RecU, from the Bacillaceae, is a Holliday junction resolvase, an enzyme that cuts the four-way DNA junctions formed during recombination. The site considered here combined exposed strands with neighbouring loops and helices, and the binder was a 70-residue miniprotein. The structures and binding effects below are a prediction model's best guesses, and none was measured.

Target sequence: MTVSYGKRGMALEQGIIHTNSTYRAQGIAIVDKIPTPWRVYYDKRSNRSQATPLEKSTVDFSGTIRGGRSIHFEAKSTQNKTSFPLKNVSDHQVDYLSYVHCLGAISFFIIEFETLNERYLVPIDFIVACWERMKQGGRKSIAINELRENSWLIPTTNVYCDYLSIVFKHLWE

Starting binder: EEKLIVILKYSNGVTLKIYKEDGKYFAKTSEDEYERHAASEENGTYFVYDENGKKFELPGPEVVKEIKKQ

Computed backbone of the complex, before any changes:
């Protein structure tokens, strides 16, 4: 690990937000970033508002794509060149994406290898397999070769992260 | 390079961390360590901003442990 974790994923998330705005302008999708929730408290005596962070129950991005189908995904980035550490994934993310997949939604992870400038669209079923492997005492990461074999490299086109090109080609059915 | 300056632990199990990088403050929660929330400091008090830019004082109720770094 050679770079600050604090900068990991900021370019990816902003690139996806920009990508999403382009999809909206083209009329092919509305996909929103779901913010971390806060509970807010107002104190009349001091005229001050305070915030307490809440548990997140959903994923980073959700929306509707052309055809009316729902889409849900997480975006993760790593500086590692050979594997994606599963410590960056939480139970609620896996559970939520697996559940909406069972309901018929399109769900996946976007995993970026930042130093390679590569982004993969990773089906939730494969994430679940890797997650269960870890929970049973196996490998705590996903090797990049596993991603190359079980997911799709996301192209950069007129948008930074053209994940819908992969969705329409491979996940639409 | 981000420098960790405050750790806030809450009764709901969420941890909030305040960082400083290049003269700017931001916060992260344990619920998504890659999401940076805008933050600020005024006279030793820290604030966080929501997605609409509204300003809220930290630590907020239900904090159970506060660790300040040097």
């Amino acid at each position: 690990m050679t770079v600050s974790y604090g900068k990991r994923g900021m370019a990816l998330e902003q690139g996806i937000i920009h990508t999403n705005s382009t999809y909206r302008a083209q009329g092919i999708a509305i996909v929103d970033k779901i913010p971390t929730p806060w509970r807010v408290y107002y104190d009349k005596r001091s005229n001050r508002s305070q915030a307490t962070p809440l548990e997140k129950s959903t994923v980073d991005f959700s929306g509707t794509i052309r055809g009316g189908r729902s889409i849900h995904f997480e975006a993760k980035s790593t500086q590692n060149k050979t594997s994606f550490p599963l410590k960056n994934v939480s139970d609620h993310q896996v559970d939520y994406l697996s559940y909406v997949h069972c309901l018929g939604a399109i769900s996946f992870f976007i995993i970026e290898f930042e130093t390679l400038n590569e982004r993969y669209l990773v089906p939730i079923d494969f994430i679940v397999a890797c997650w269960e492997r870890m929970k049973q005492g196996g490998r705590k990461s996903i090797a990049i070769n596993e991603l190359r074999e079980n997911s799709w490299l996301i192209p950069t086109t007129n948008v930074y992260c053209d994940y819908l090109s992969i969705v329409f080609k491979h996940l639409w059915e | 390079e981000e420098k960790l300056i405050v750790i806030l632990k809450y009764s709901n199990g969420v941890t909030l961390k305040i960082y400083k990088e290049d003269g700017k403050y931001f916060a992260k929660t344990s619920e998504d360590e890659y999401e940076r929330h805008a933050a600020s400091e005024e006279n030793g008090t820290y604030f966080v901003y929501d997605e609409n830019g509204k300003k809220f004082e930290l630590p907020g109720p239900e904090v159970v442990k506060e660790i300040k770094k040097q």

In the starting model, binder Glu57 paired backbone to backbone with target Ser49 and Ala51. Binder strands covered target Trp38 and Pro53, while a binder loop spanning residues 31 to 36 reached toward target Lys56. Each mutant was compared with the reference, meaning the best design up to that point.

The first mutant was p.Val14Ile + p.Arg36Tyr. Binder Val14, on the second strand, rested against target Pro53 and Glu55, and loop residue Arg36 against target Gly6. Predicted affinity held steady, and the reference stayed. Ile14 additionally reached target Leu54 and Tyr36 still met Gly6, but binder Leu16 lost touch with Pro53, so the changes may have offset each other.

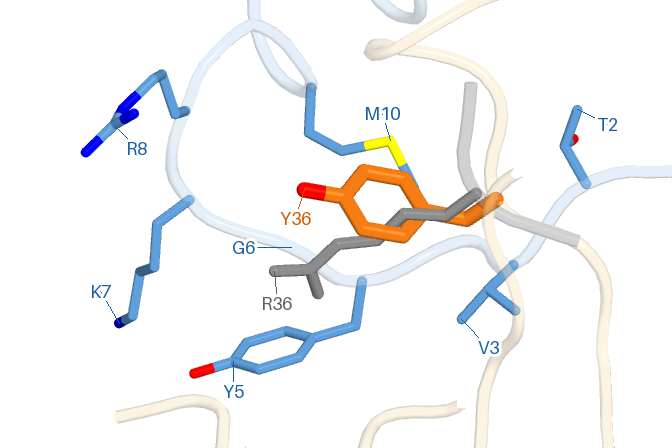
The p.Arg36Tyr mutation near target Tyr5, Gly6 and Arg8, with the old side chain in gray, the new one in orange and target residues in blue. Here and below, any dashes link polar atoms that lie close in one sampled model; the description keeps to bonds found in a majority of the models.

Next, p.Glu51Arg reversed the charge of a binder loop residue that had no lasting contact with RecU. The complex was predicted to form more readily, and this became the reference. Arg51 made no lasting contact either, so the contacts did not explain the gain.

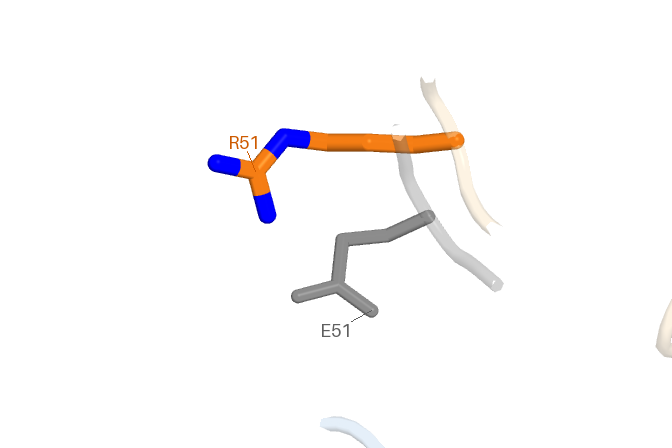
The p.Glu51Arg mutation, with the old binder laid onto the new pose and no target residue near enough to draw.

In p.Glu31Asp + p.Tyr34Ile, two binder loop residues changed. Glu31 had lain against target Glu55 and Lys56, hydrogen bonding to the latter's backbone, and Tyr34 had touched target Glu13. The predicted call was enhanced binding, and both mutations were kept. Asp31 preserved the hydrogen bond and reached target His92, while Ile34 nestled among target Glu13, Lys33, Asp60, Phe61 and Ala75. Binder Glu33 also gained a salt bridge to target Lys76. A compact, branched side chain may have fitted this recess better than a ring, although neither mutation was tested alone.

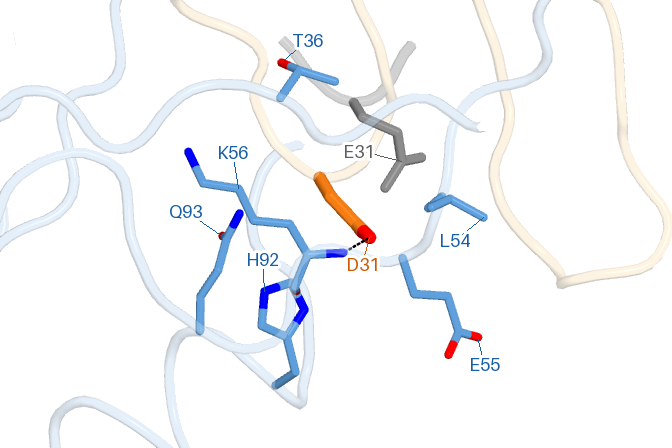
The p.Glu31Asp mutation beside target Glu55, Lys56 and His92.

The mutant p.Ile34Val + p.Arg36Trp trimmed that isoleucine and replaced an arginine that now only grazed target Arg8, Gly9 and Glu13. The outcome was a large predicted loss of binding, and the pair was dropped. The model could not place the binder reliably. Valine might have underfilled the recess, or tryptophan might have crowded the loop.

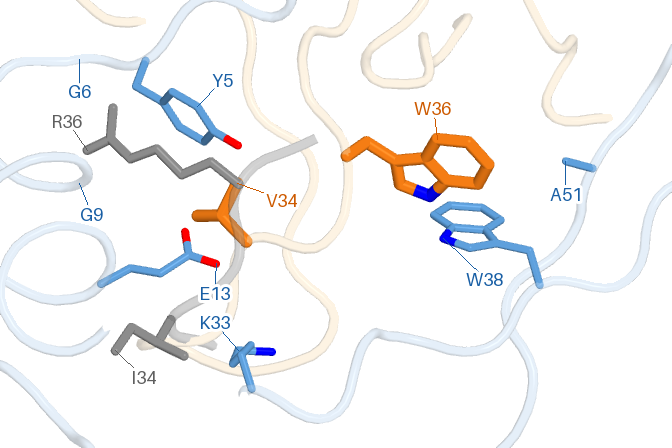
The p.Ile34Val + p.Arg36Trp mutant laid onto the earlier design's pose, near target Gly9, Glu13 and Lys33.

Binder Val48, on the fifth strand, leaned against target Trp38. With p.Val48Ile, expected affinity stayed about level, and valine was retained. Isoleucine met the same ring, suggesting that the extra carbon added little to an existing hydrophobic contact.

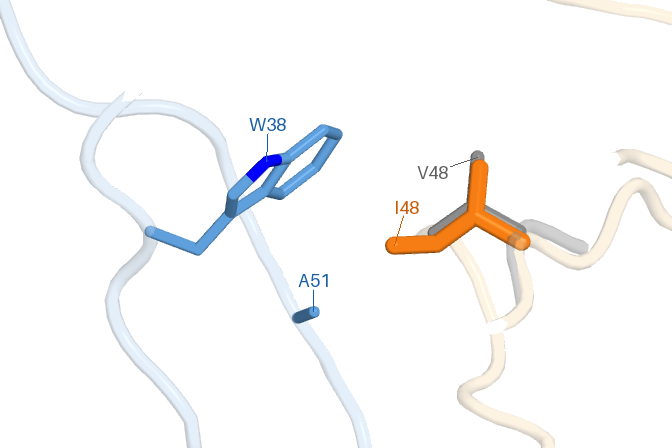
The p.Val48Ile mutation beside target Trp38 and Ala51.

Then p.Arg36Ala removed most of the binder side chain that skimmed target Arg8, Gly9 and Glu13. The modelled complex formed less readily, so the reference stood. Ala36 had no persistent contact, and the binder shifted. Its Asp31 traded the hydrogen bond to target Lys56 for one to His92, and its Glu33 lost the bridge to Lys76. Arginine may have helped position the loop despite touching RecU so lightly.

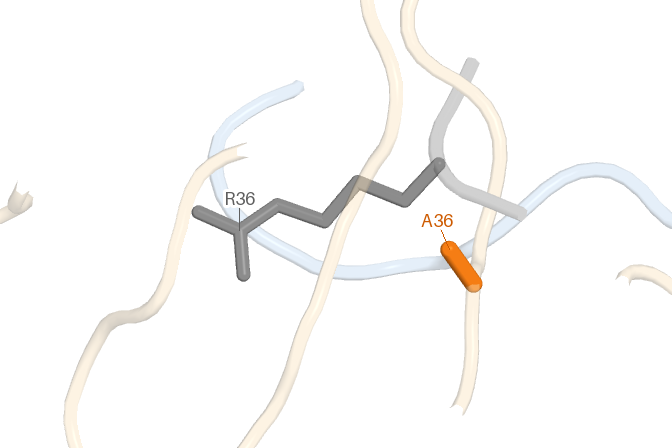
The p.Arg36Ala mutation, with the old binder laid onto the new pose and no target residue within drawing range.

With p.Arg36Leu, the same lightly engaged arginine became a medium-sized hydrophobic residue. The prediction was sharply reduced binding, and it was discarded. No dependable pose emerged. A long side chain with a polar tip may suit this spot, which would fit the earlier tolerance of tyrosine, though that came in a different loop and alongside another mutation.

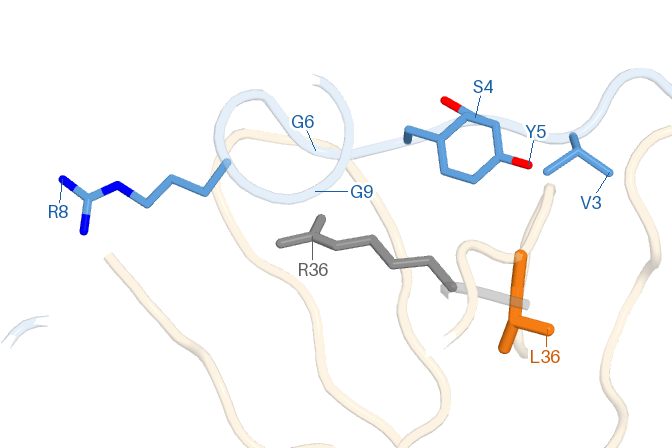
The p.Arg36Leu mutant laid onto the earlier design's pose, near target Gly6, Arg8 and Gly9.

The mutation p.Glu33Gln neutralized the binder loop residue that bridged to target Lys76 and touched Asn88. The result was a predicted gain in binding, making this the reference. Gln33 only brushed those residues, so direct contacts offered little explanation. Removing a charge from a run of acidic residues may have eased repulsion by more than the salt bridge was worth.

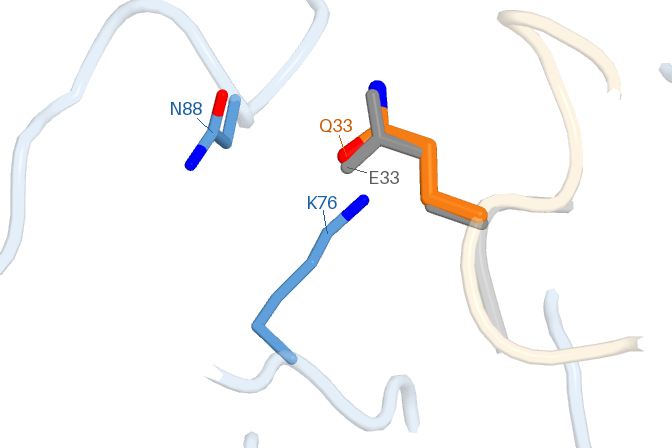
The p.Glu33Gln mutation beside target Lys76 and Asn88.

The same swap was made in another binder loop with p.Glu62Gln, where the glutamate had no regular partner on RecU. Computed affinity hardly moved, and the mutation was not adopted. Gln62 found no partner either, consistent with a position contributing little in this design.

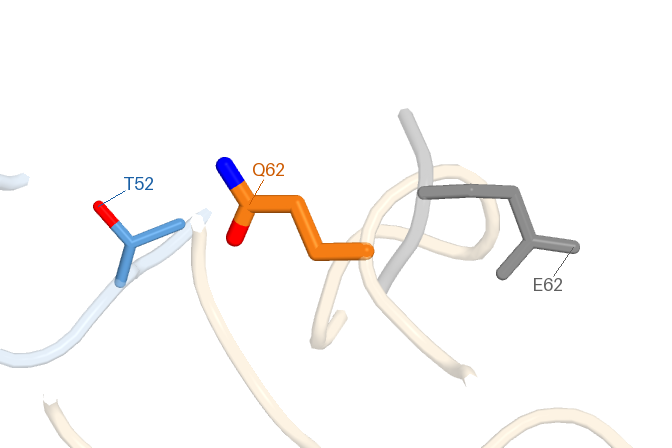
The p.Glu62Gln mutation near target Thr52.

Binder Tyr49, on the fifth strand, also lacked a stable contact with RecU. After p.Tyr49Leu, the complex was expected to form about as readily, leaving the reference unchanged. Leu49 likewise stayed out of the interface, and a contact gained between binder Glu57 and target Gln50 brought no evident benefit.

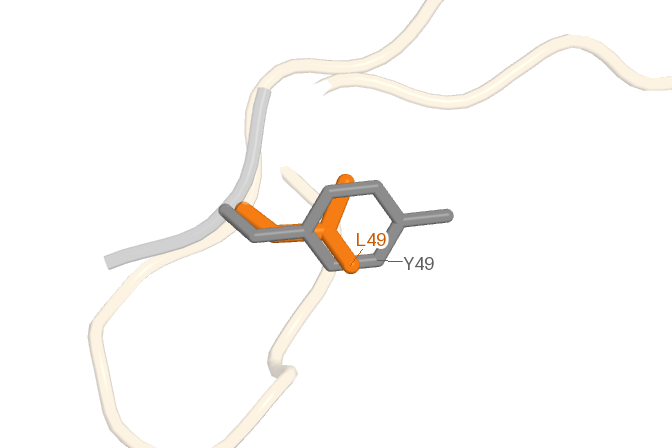
The p.Tyr49Leu mutation, with no target residue close enough to show.

In p.Glu2Ala + p.Glu57Asp + p.Lys68Tyr, binder Glu2 and Lys68 had no sustained target contacts, while Glu57, on the sixth strand, by now held only its backbone hydrogen bonds to target Ser49 and Ala51. The model called for stronger binding, and all three were carried forward. Asp57 kept the strand pairing, formed a salt bridge with target Arg48 and touched Gln50, whereas Ala2 and Tyr68 stayed clear. The shorter acid may have presented its charge better, but its contribution was not isolated.

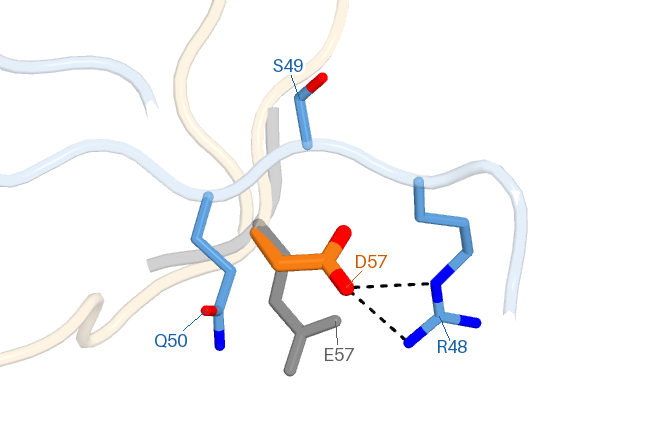
The p.Glu57Asp mutation beside target Arg48, Ser49 and Gln50.

The mutant p.Lys3Glu + p.Asp57Glu + p.Pro59Thr altered a first-strand lysine outside the interface, the aspartate bridging to target Arg48, and a loop proline that grazed target Ala51. The outcome was a predicted loss of binding, and the reference remained. Glu57 kept the backbone pairing but lost the salt bridge, and neither Glu3 nor Thr59 engaged RecU. Binder Asp31 also lost its hydrogen bond to target His92. Either missing interaction could have mattered.

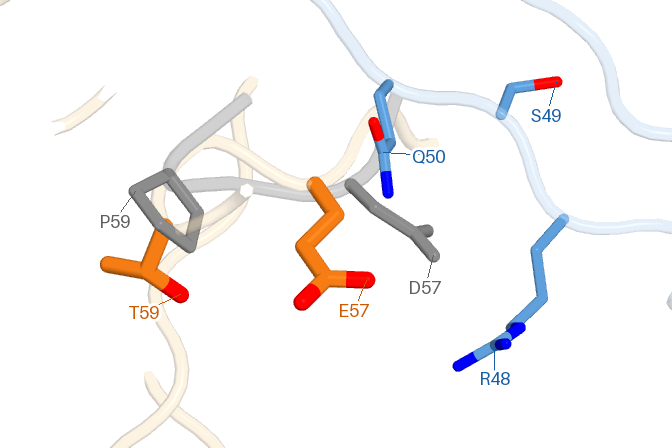
The p.Asp57Glu + p.Pro59Thr mutations, with target Arg48, Ser49 and Gln50.

In p.Val6Ile + p.Asp57Glu + p.Pro59Thr, the same aspartate and proline changed along with binder Val6, a first-strand residue with no firm target contact. Predicted affinity fell, and the set was rejected. Ile6 stayed uninvolved, Glu57 again missed target Arg48, and binder Asp31 lost hydrogen bonds to target His92 and Gln93. Suspicion fell on the two shared mutations.

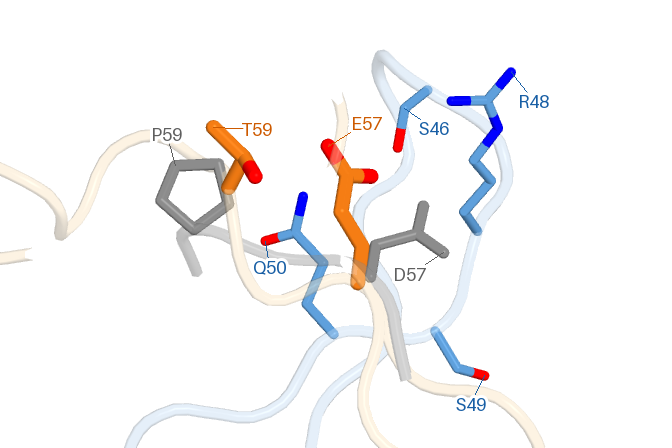
The p.Asp57Glu + p.Pro59Thr mutations, with target Ser46, Arg48, Ser49 and Gln50.

On its own, p.Pro59Thr replaced the binder proline that skirted target Ala51. The complex was predicted to form less readily, so proline stayed. Thr59 made no lasting contact, and binder Asp31 let go of target Glu55 and His92, although binder Leu58 picked up Trp38. Proline restricts the backbone and may have helped set the binder's angle. This mutation was enough to cause a loss, so the preceding mutants could not establish that Glu57 was harmful.

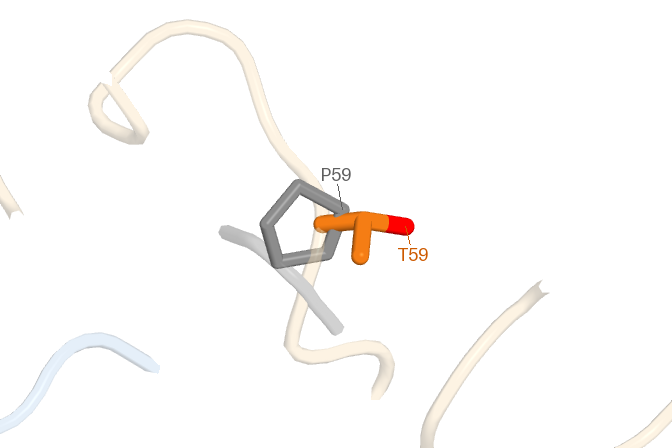
The p.Pro59Thr mutation, with no target residue near enough to draw.

The pair p.Pro59Thr + p.Glu62Gln changed that proline together with binder Glu62, which in the current reference formed a salt bridge with target Arg39. The predicted call was reduced binding, and neither was kept. Thr59 was again disengaged, Gln62 merely brushed target Tyr41 and Thr52, and binder Asp31 again lost His92. The proline's removal could have accounted for this, leaving the salt bridge's value uncertain.

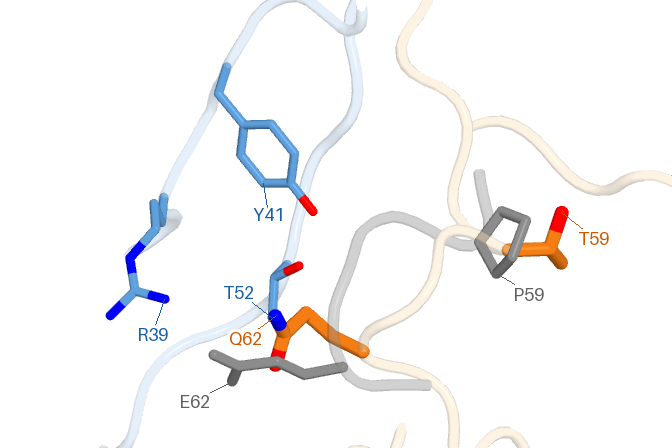
The p.Pro59Thr + p.Glu62Gln mutations, with target Arg39, Tyr41 and Thr52.

The best design overall carried p.Glu2Ala + p.Glu31Asp + p.Glu33Gln + p.Tyr34Ile + p.Glu51Arg + p.Glu57Asp + p.Lys68Tyr. It was predicted to bind far better than the starting binder, with a confidently modelled interface.

Final binder: EAKLIVILKYSNGVTLKIYKEDGKYFAKTSDDQIERHAASEENGTYFVYDRNGKKFDLPGPEVVKEIYKQ

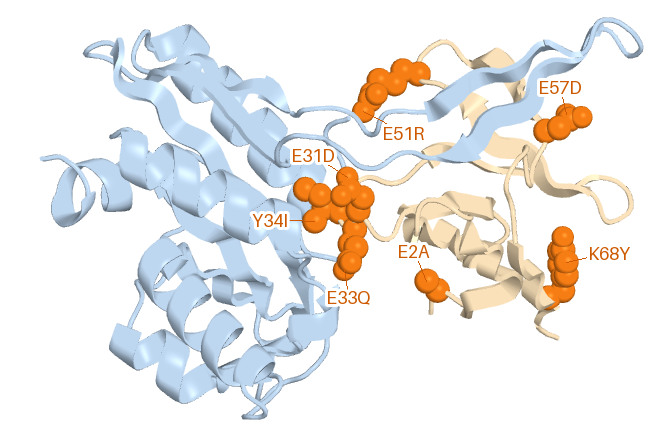
The whole final complex, with the target in pale blue, the binder in pale orange and side chains that differ from the start as orange spheres.

For this target, the predictions favored a binder strand pairing with target Ser49 and Ala51, with Asp57 facing target Arg48 and aromatic Phe56 covering target Val40. Hydrophobic binder residues Leu16 and Val48 lay over target Trp38, and Tyr10 and Val14 over target Pro53. Enlarging the valines brought no evident gain.

In the binder loop, the favored combination was a short acid at 31 near target Lys56 and His92, Asp32 bridging target Lys33 and Lys56, neutral glutamine at 33 beside target Asn88, and branched, hydrophobic isoleucine at 34 against target Phe61 and Ala75. Arginine was also preferred to glutamate at binder position 51, for reasons the contacts did not reveal. The predictions argued against alanine or leucine at 36, Val34 combined with Trp36, and threonine at 59. Binder Arg36 and Pro59 hardly touched RecU, yet both appeared worth preserving.